Minibinder variants against a Balneolaceae carotenoid 1,2-hydratase

The binder covers a largely hydrophobic surface on a carotenoid 1,2-hydratase from Balneolaceae. Helices near the target's C-terminus and a neighbouring stretch of strand and loop expose tryptophan, phenylalanine and leucine side chains, with a few basic residues alongside.

Target sequence: MNVLSDFNKDARHTPRRSGGYEWWYFDGLSHDEKYGFVIIFYEGNPFSTRYNRALGDSKEPLPSAYPAISISIYEEGKPIYYSFTEFDEADCSFSEEHPHIQMGAHYMESHQEEDTLVYEITLAETLASGDQLDGTVKFESQYSESDLFSERSDDEQGHMWNLVQPRAHCKANLNISEPGEEERQIVFEGRGYHDHNNGNEPMCNEFIDWYWGRIHFDYATLVYYVMNHHEGERHCAWLLSDDNSTVIETFDEVSLADKGWTLFGLKAARKVGLRSERGEVQVQHSRVLDNGPFYQRYQSDAFLRLADEEIVEKKQGICEYIYPNRIYSRIFWPFVDMRIRYKKEKPHWVQRSKRLYRWTW

Starting binder sequence: KKLRLLDVSDDDLEGINEFDDDDVDFDDMDEDYDEVTKQLSKSQLKKAKKKFKKLVKFFKKFLGGDENLSSAQIAHLQVMVLLTMR

The predicted pose of the binder on its target:
């Protein structure tokens, strides 16, 4: 796995290999932690049963044929909106020169204003039920020319993890409307996180499972990635400065505790402990935001303690557990087909009903 | 809570434990179960029972057989399986 922090490498990376994947991840929490979102743009949607069927049939499908977006909006630790749409390639464009994505009526664009890095996302989704989501999300962070992570490559062809904006100021203006129902507007300021991931082969070839999380403490940003590779366990865990320029602390000890059975039969730790000589973070997966056959997403409670700094903080963050081998287990594909709207096809009958579609959330 | 298993034998469900999961909404489950089953044919319901049995056996095998889903999780997964039949 290769880790970097570089805006100049956040444009479309072109693995162009069958089984490859690429995504741009954005999340935000309001300052009061009441509202949240997760927005992910994919090229080579790794969860697509169409892509995975073509792979299994030895048809050598290209990731460029499977662009998708998933959008989740949360209120008080519960989903209030969800969509996952795979588009026709002809309705999408991904710039290789700078971070810019067009996907149907959705788009993401970026620019640098002196020492400020700006990302703007415009959302426009219409569900098969007739529900609509419209709105904007804006991320602003301090720009740094240097890569925080100057060394790290055990595998030149492995997964790339680019921490573009570990910490950003976030503004969200989102509007959810249903035919014949009251419009719902979600407007907040908070803190956001943006990263970019890609690989040249199916994720299950490199990873058995992983835990990822990010927490915005007032003092610093926690980001961690606890990976179970086929060749051994690895982890990355840091406190990063508020301007995204410096690694303040590295946690060299990780513990996974309180493993429990999930809705779809995964065994996932509910507690992640991170320790160094001068401090610790305890992460508790208190609220499940998304419960799938391959993964869980949490709005977690996190407790930071640094002895010599007299820092004691409690904040919430977004965390995930992923077991990628389950993506290729056909027993789960009927569930995935209820969740993903394939725009080239007629919608699944569940997707035409708000009430039924919520079972997939 | 009212639990309606798809005509599955007690032996197939051996070791299933009661465990409340905060992510499961019991208030809507019985109504959705009834509504969905009315929209399915007898053939589709038979297929749903078979698929649900396979799913439970998969989960038991995946975790080595000493971890079980709660009654609430089983009820939720039954609705999910029924939804896939149409």
């Amino acid at each position: 796995m290769n880790v970097l922090s570089d805006f100049n490498k956040d444009a479309r990376h072109t693995p162009r290999r069958s089984g490859g994947y690429e995504w741009w991840y954005f999340d935000g929490l309001s300052h009061d932690e009441k509202y949240g979102f997760v927005i992910i743009f994919y090229e080579g949607n790794p969860f697509s049963t169409r892509y995975n069927r073509a792979l299994g049939d030895s048809k050598e499908p290209l990731p460029s044929a499977y662009p998708a977006i998933s959008i989740s909006i949360y209120e008080e630790g519960k989903p209030i909106y969800y969509s996952f749409t795979e588009f026709d390639e002809a309705d999408c464009s991904f710039s290789e020169e700078h971070p810019h994505i067009q996907m149907g009526a959705h788009y993401m664009e970026s620019h640098q204003e002196e020492d400020t890095l700006v990302y703007e996302i415009t959302l426009a989704e219409t569900l098969a039920s007739g529900d609509q989501l419209d709105g904007t999300v804006k991320f602003e962070s301090q720009y740094s020319e240097s890569d925080l992570f100057s060394e790290r490559s055990d595998d030149e062809q492995g997964h790339m993890w680019n921490l573009v904006q570990p910490r950003a100021h976030c503004k969200a203006n989102l509007n959810i409307s249903e035919p014949g129902e009251e419009e719902r507007q979600i407007v907040f300021e908070g803190r956001g996180y943006h990263d970019h991931n890609n690989g040249n082969e199916p994720m299950c070839n490199e990873f058995i499972d992983w835990y990822w999380g990010r927490i915005h403490f007032d003092y610093a940003t926690l980001v961690y990635y606890v990976m179970n590779h086929h060749e051994g366990e690895r982890h990355c865990a840091w406190l990063l400065s508020d301007d995204n320029s410096t690694v303040i602390e590295t946690f060299d000890e990780v513990s996974l505790a309180d493993k429990g059975w999930t809705l779809f039969g995964l065994k996932a730790a509910r507690k992640v402990g991170l320790r160094s000589e001068r401090g610790e973070v305890q992460v508790q997966h208190s609220r499940v935001l998304d419960n799938g056959p391959f993964y869980q997403r949490y709005q977690s409670d996190a407790f930071l303690r640094l002895a010599d700094e007299e820092i004691v903080e409690k904040k919430q963050g977004i965390c995930e557990y992923i077991y990628p081998n389950r993506i290729y287990s056909r027993i789960f594909w009927p569930f995935v087909d209820m969740r993903i709207r394939y725009k080239k096809e007629k919608p699944h009958w569940v997707q035409r009903s708000k009430r039924l579609y919520r079972w997939t959330w | 809570k009212k639990l309606r298993l798809l005509d599955v034998s007690d032996d197939d469900l051996e070791g299933i434990n009661e465990f409340d999961d905060d992510d499961v909404d019991f208030d809507d489950m019985d109504e959705d179960y009834d509504e969905v089953t009315k929209q399915l044919s007898k053939s589709q319901l038979k297929k749903a029972k078979k698929k649900f049995k396979k799913l439970v056996k998969f989960f038991k095998k995946f975790l080595g057989g000493d971890e079980n889903l709660s009654s609430a999780q089983i009820a939720h997964l039954q609705v999910m399986v029924l939804l896939t039949m149409r």

The binder has 86 residues, so all higher numbers belong to the target. Binder helix 1 lies against target R355 and W359, helix 2 reaches from I331 and F332 to W261, and helix 3 crosses L263, F264, F335, M338, W349 and W359. Every structure and effect described here comes from computational prediction, not measurement. Each mutant is made from the incumbent, the best design so far, and compared with it.

Mutant 1 is F62E+M80A. F62 in helix 2 rests against target Y323 and R326, and M80 in helix 3 sits among F335, M338 and W359. Predicted affinity falls sharply, and the start remains the incumbent. No reliable bound structure emerges. Alanine probably leaves a hollow where methionine fills the hydrophobic surface, although this pairing cannot separate the edits.

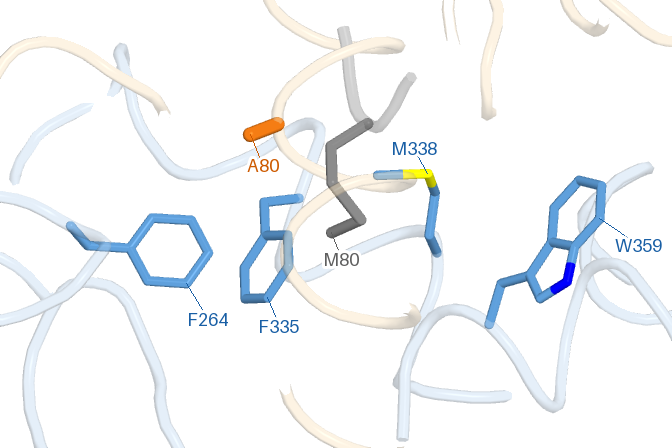
M80A beside target F264, F335, M338 and W359, with the old side chain gray, the new one orange and target residues blue. Each close-up shows one of several predicted models, with close polar atoms joined by dashes; the description keeps to bonds found in a majority of the models.

Mutant 2 is F19D+L63R. Loop residue F19 has no lasting target contact, while L63 in helix 2 touches target W261. The pair is predicted to improve binding and is carried forward. R63 still lies against W261, binder D66 gains a salt bridge to K267, and E67 gains a backbone hydrogen bond to W261, though the E31–R355 and Q73–T262 links disappear. Arginine may suit the tryptophan ring by offering both aliphatic packing and a cation–π interaction.

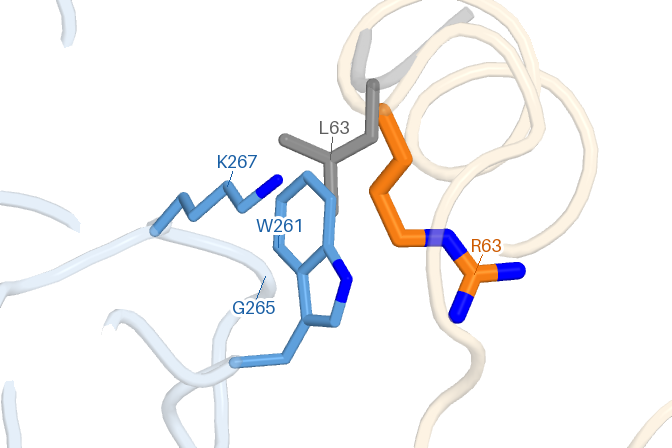
L63R with target W261, G265 and K267.

Mutant 3 is R63Y+R86I. Each arginine leans on a target tryptophan, R63 on W261 and the terminal R86 on W349. This mutant ranks far lower and is dropped. Its placement is too uncertain to read contacts from. Losing a flexible cation beside either ring could be responsible.

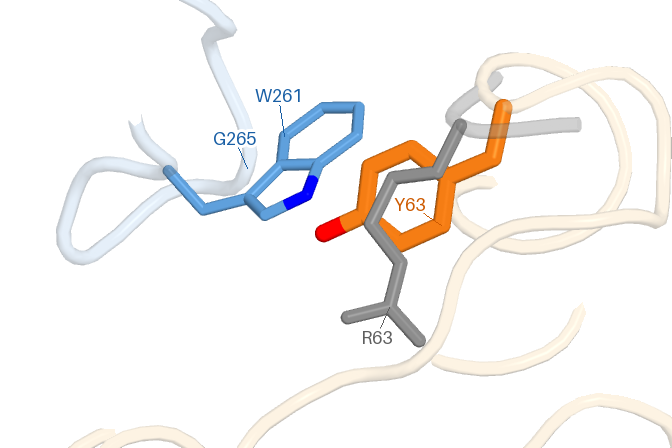
R63Y near target W261 and G265.

Mutant 4 is F62Y+E67D. In the incumbent, F62 touches target W261, Y323 and R326, and loop residue E67 has its backbone hydrogen bond to W261. The edits are expected to reduce affinity, so neither stays. Y62 keeps only W261, D67 touches that residue without the hydrogen bond, and the D66–K267 salt bridge breaks. The added hydroxyl or the shorter acid may disturb the fit along this edge.

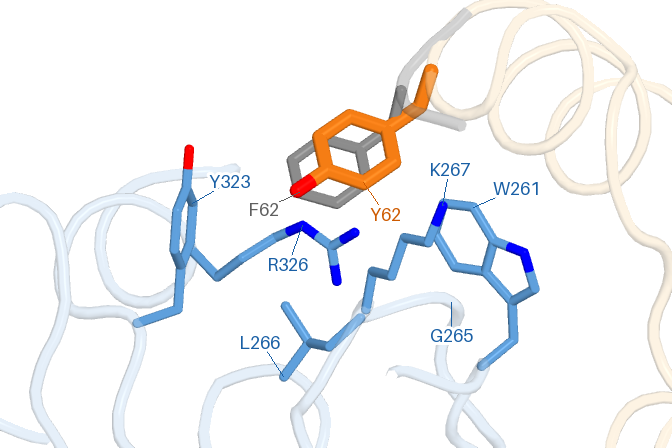
F62Y among target W261, G265, L266, K267, Y323 and R326.

Mutant 5 is N68S+L77Y. Loop residue N68 only grazes target W261, whereas L77 in helix 3 sits against L263 and F264. The pair is predicted to destabilize the complex severely and is set aside. No dependable pose results. Tyrosine may be too bulky for the space beside the target loop, though a contribution from N68S remains possible.

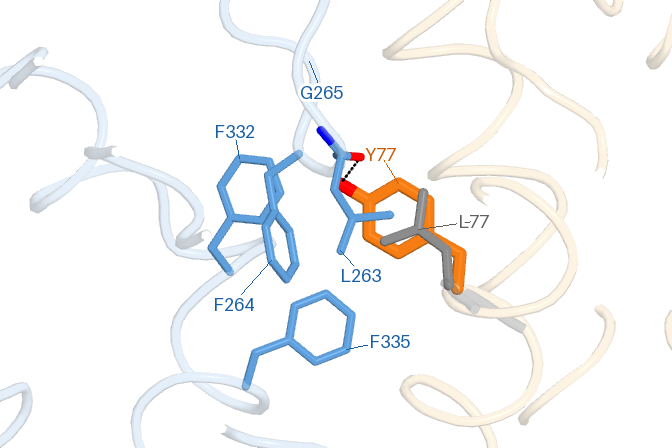
L77Y with target L263, F264, G265, F332 and F335.

Mutant 6 is D32L+V79K. D32 in helix 1 forms a salt bridge with target R355 and a hydrogen bond with W359, which V79 in helix 3 also touches. Predicted affinity falls steeply, and the incumbent stands. The binder shifts, with L32 against W359 and K79 hydrogen bonded to that residue's backbone. Binder E31 regains R355, but H76 loses W359 and D66 loses K267. A long, charged side chain replacing the compact V79 plausibly drives the displacement.

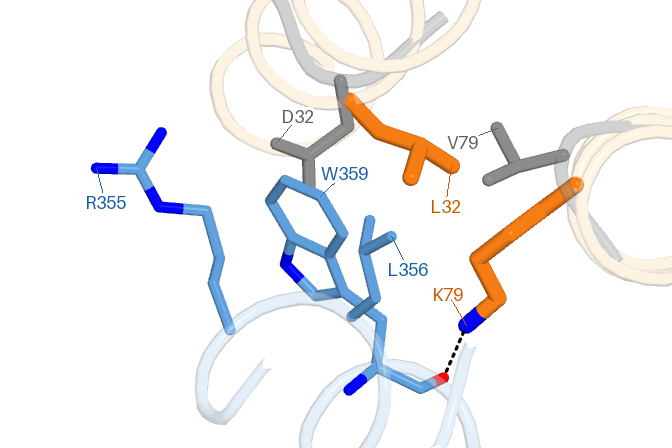
D32L+V79K beside target R355, L356 and W359.

Mutant 7 is H76V+V79W. Both positions lie in helix 3, where H76 spans target L263 and W359, and V79 meets W359. The result ranks far below the incumbent and is discarded. Without a trustworthy pose, the explanation is tentative: valine may be too short to span both partners, or tryptophan may crowd W359.

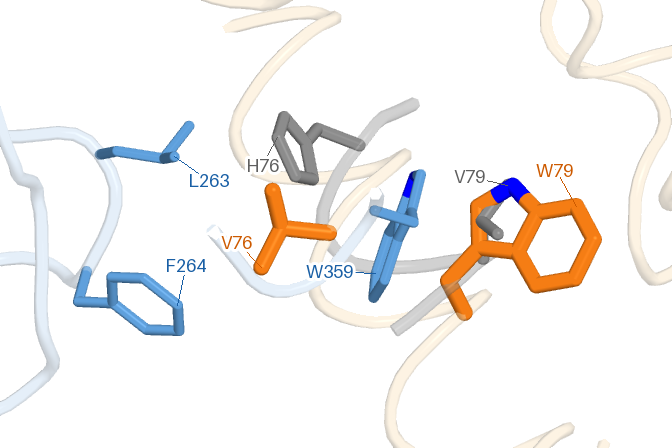
H76V+V79W with target L263, F264 and W359.

Mutant 8 is F59Y+L83A. F59 in helix 2 touches target F264, G265 and F332. L83 in helix 3 nestles among M338, W349, V350, L356 and W359, with a backbone hydrogen bond to W349. The edits are predicted to impair binding greatly and are not kept. The binder cannot be placed with confidence. Alanine likely leaves the leucine's pocket unfilled, and tyrosine may push a hydroxyl into nonpolar surroundings.

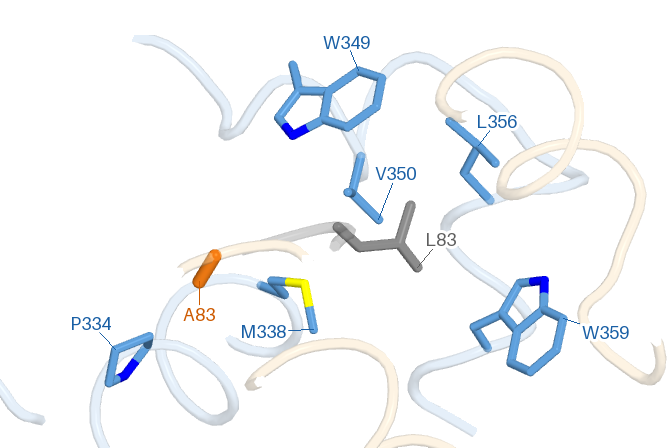
L83A, overlaid on the incumbent's pose, with target P334, M338, W349, V350, L356 and W359.

Mutant 9 is L69Q+L77H. Loop residue L69 brushes target W261, T262, L263 and G265, and L77 rests on L263 and F264. A large fall in predicted affinity leaves the incumbent in place. The bound arrangement is unresolved. A rigid ring may fit poorly at position 77, as suspected for tyrosine, or glutamine may unsettle the binder's own loop.

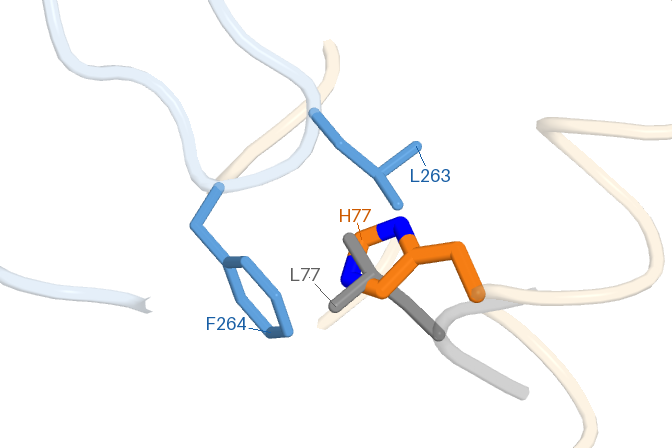
L77H next to target L263 and F264.

Mutant 10 is D20A+F59L. Loop residue D20 makes no persistent target contact, and F59 meets target F264, G265 and F332. Predicted affinity rises, making this the incumbent. A20 stays clear of the target, and L59 retains just F264. Binder R63 gains a hydrogen bond to the T262 backbone as E67 loses its bond to W261. The smaller leucine may let helix 2 settle more comfortably, but its effect is not isolated from D20A.

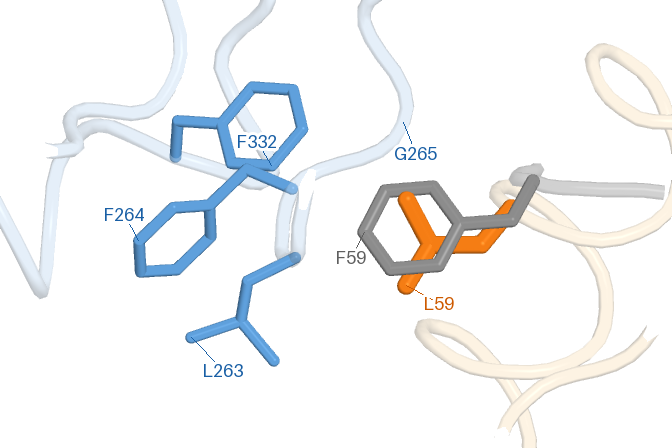
F59L with target L263, F264, G265 and F332.

Mutant 11 is D32V+F62E. D32 holds its salt bridge to target R355 and hydrogen bond to W359, while F62 lies against W261 and R326. Together the edits are expected to enhance affinity, and both are adopted. V32 rests on W359, E62 forms a salt bridge with R326, and binder D28 takes over hydrogen bonding to W359. Binder L59 moves from F264 to F332, Q73 regains T262, and the R63–T262 and D66–K267 links lapse. Charge pairing and nonpolar packing may both help. Since F62E is acceptable here, M80A becomes the likelier cause of the loss in mutant 1.

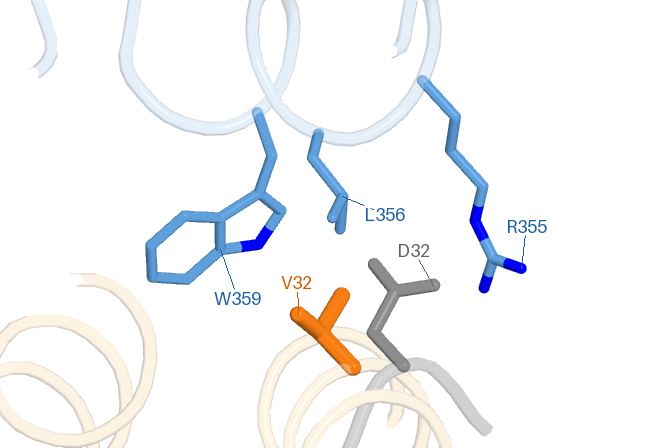
D32V beside target R355, L356 and W359.

Mutant 12 is L59F+L83F. L59 now touches target F332, and L83 occupies the pocket formed by M338, W349, V350, L356 and W359. This mutant ranks lower, so both leucines stay. F59 keeps F332. F83 reaches T360 and keeps the backbone hydrogen bond to W349 but stops packing against that residue, and binder T84 loses M338. The larger ring may displace the end of helix 3, although restoring F59 could also carry a cost.

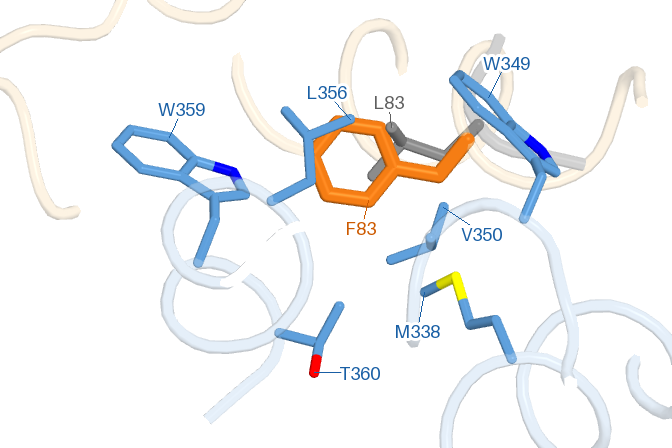
L83F among target M338, W349, V350, L356, W359 and T360.

Mutant 13 is A20K+E35V. A20 has no regular target partner, whereas E35 in helix 1 lies along target R355 and forms a salt bridge with it. Predicted affinity is about unchanged, and the incumbent is retained. K20 skims W261, and V35 only just reaches L356. The salt bridge appears dispensable, perhaps because binder E31 also pairs with R355.

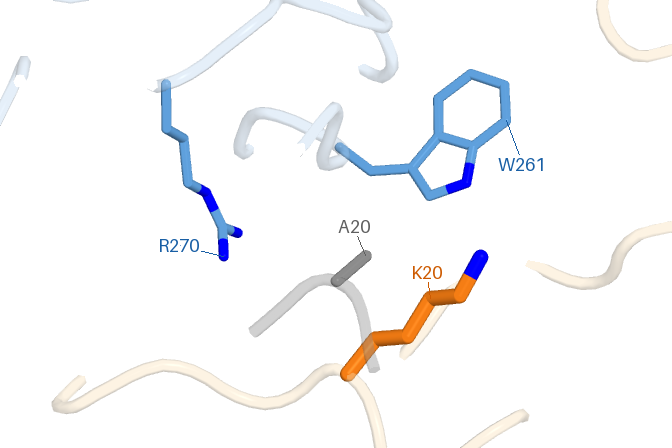
A20K with target W261 and R270.

Mutant 14 is V32K+L77S. V32 contacts target W359, and L77 contacts F264. The mutant ranks roughly level with the incumbent and does not replace it. K32 still lies on W359, while S77 only brushes L263. Binder E35 and V36 move onto W359 as D28 and H76 leave it, and E31 loses R355. Lysine's aliphatic stem may substitute for valine, and position 77 seems to tolerate a small side chain better than a ring.

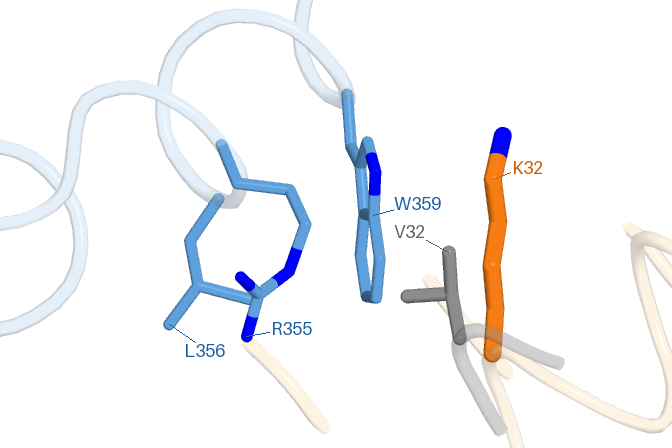
V32K near target R355, L356 and W359.

Mutant 15 is L59M+T84D. L59 touches target F332, and T84 in helix 3 sits against P334, F335 and M338. The pair is predicted to impair binding and is rejected. M59 makes only glancing contacts, D84 keeps P334 alone, and binder M80 loses M338, although L55 picks up F332. A carboxylate probably suits this nonpolar patch poorly, and looser packing at position 59 may add to the cost.

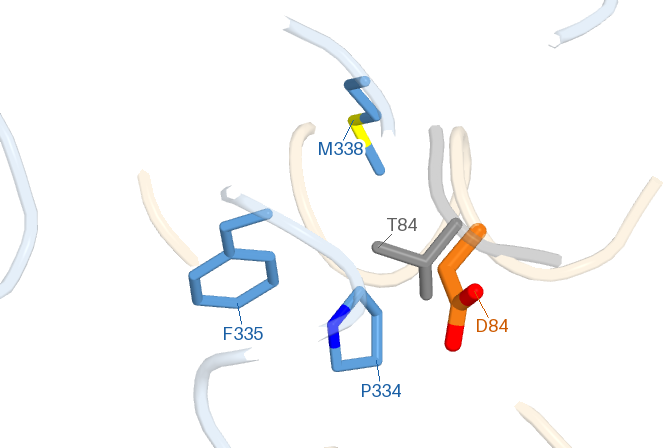
T84D against target P334, F335 and M338.

The best design overall is mutant 11, which carries F19D+D20A+D32V+F59L+F62E+L63R. It ranks far higher than the start, and its interface is predicted with confidence.

Final binder sequence: KKLRLLDVSDDDLEGINEDADDDVDFDDMDEVYDEVTKQLSKSQLKKAKKKFKKLVKFLKKERGGDENLSSAQIAHLQVMVLLTMR

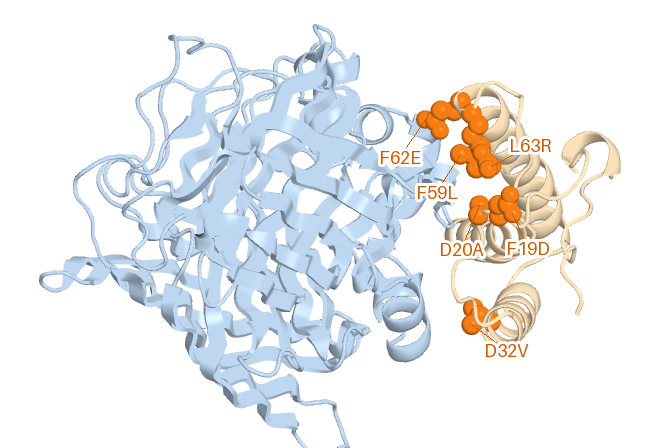
The whole final complex, with the target pale blue, the binder pale orange and side chains that differ from the start as orange spheres.

The predictions favor a hydrophobic helix 3 as the core of the interface, though paired edits make each positional preference an inference. Binder M80 spans target F264, F335, M338 and W359, and L83 fills the pocket beside W349. Around them, the favored arrangement has H76 bridging L263 and W359, a compact V79, and an uncharged T84. In helix 2, L55 and F58 cover target I331 and its aromatic neighbours, with leucine preferred at position 59.

At the rim, the predictions favor glutamate at binder position 62 facing target R326, and arginines at 63 and 86 beside W261 and W349. Position 32 does well with a side chain that can rest on W359, while individual salt bridges to R355 appear expendable. The changes to avoid are alanine at 80 or 83, an aromatic ring at 77 or 83, a bulky or charged residue at 79, and an acid at 84.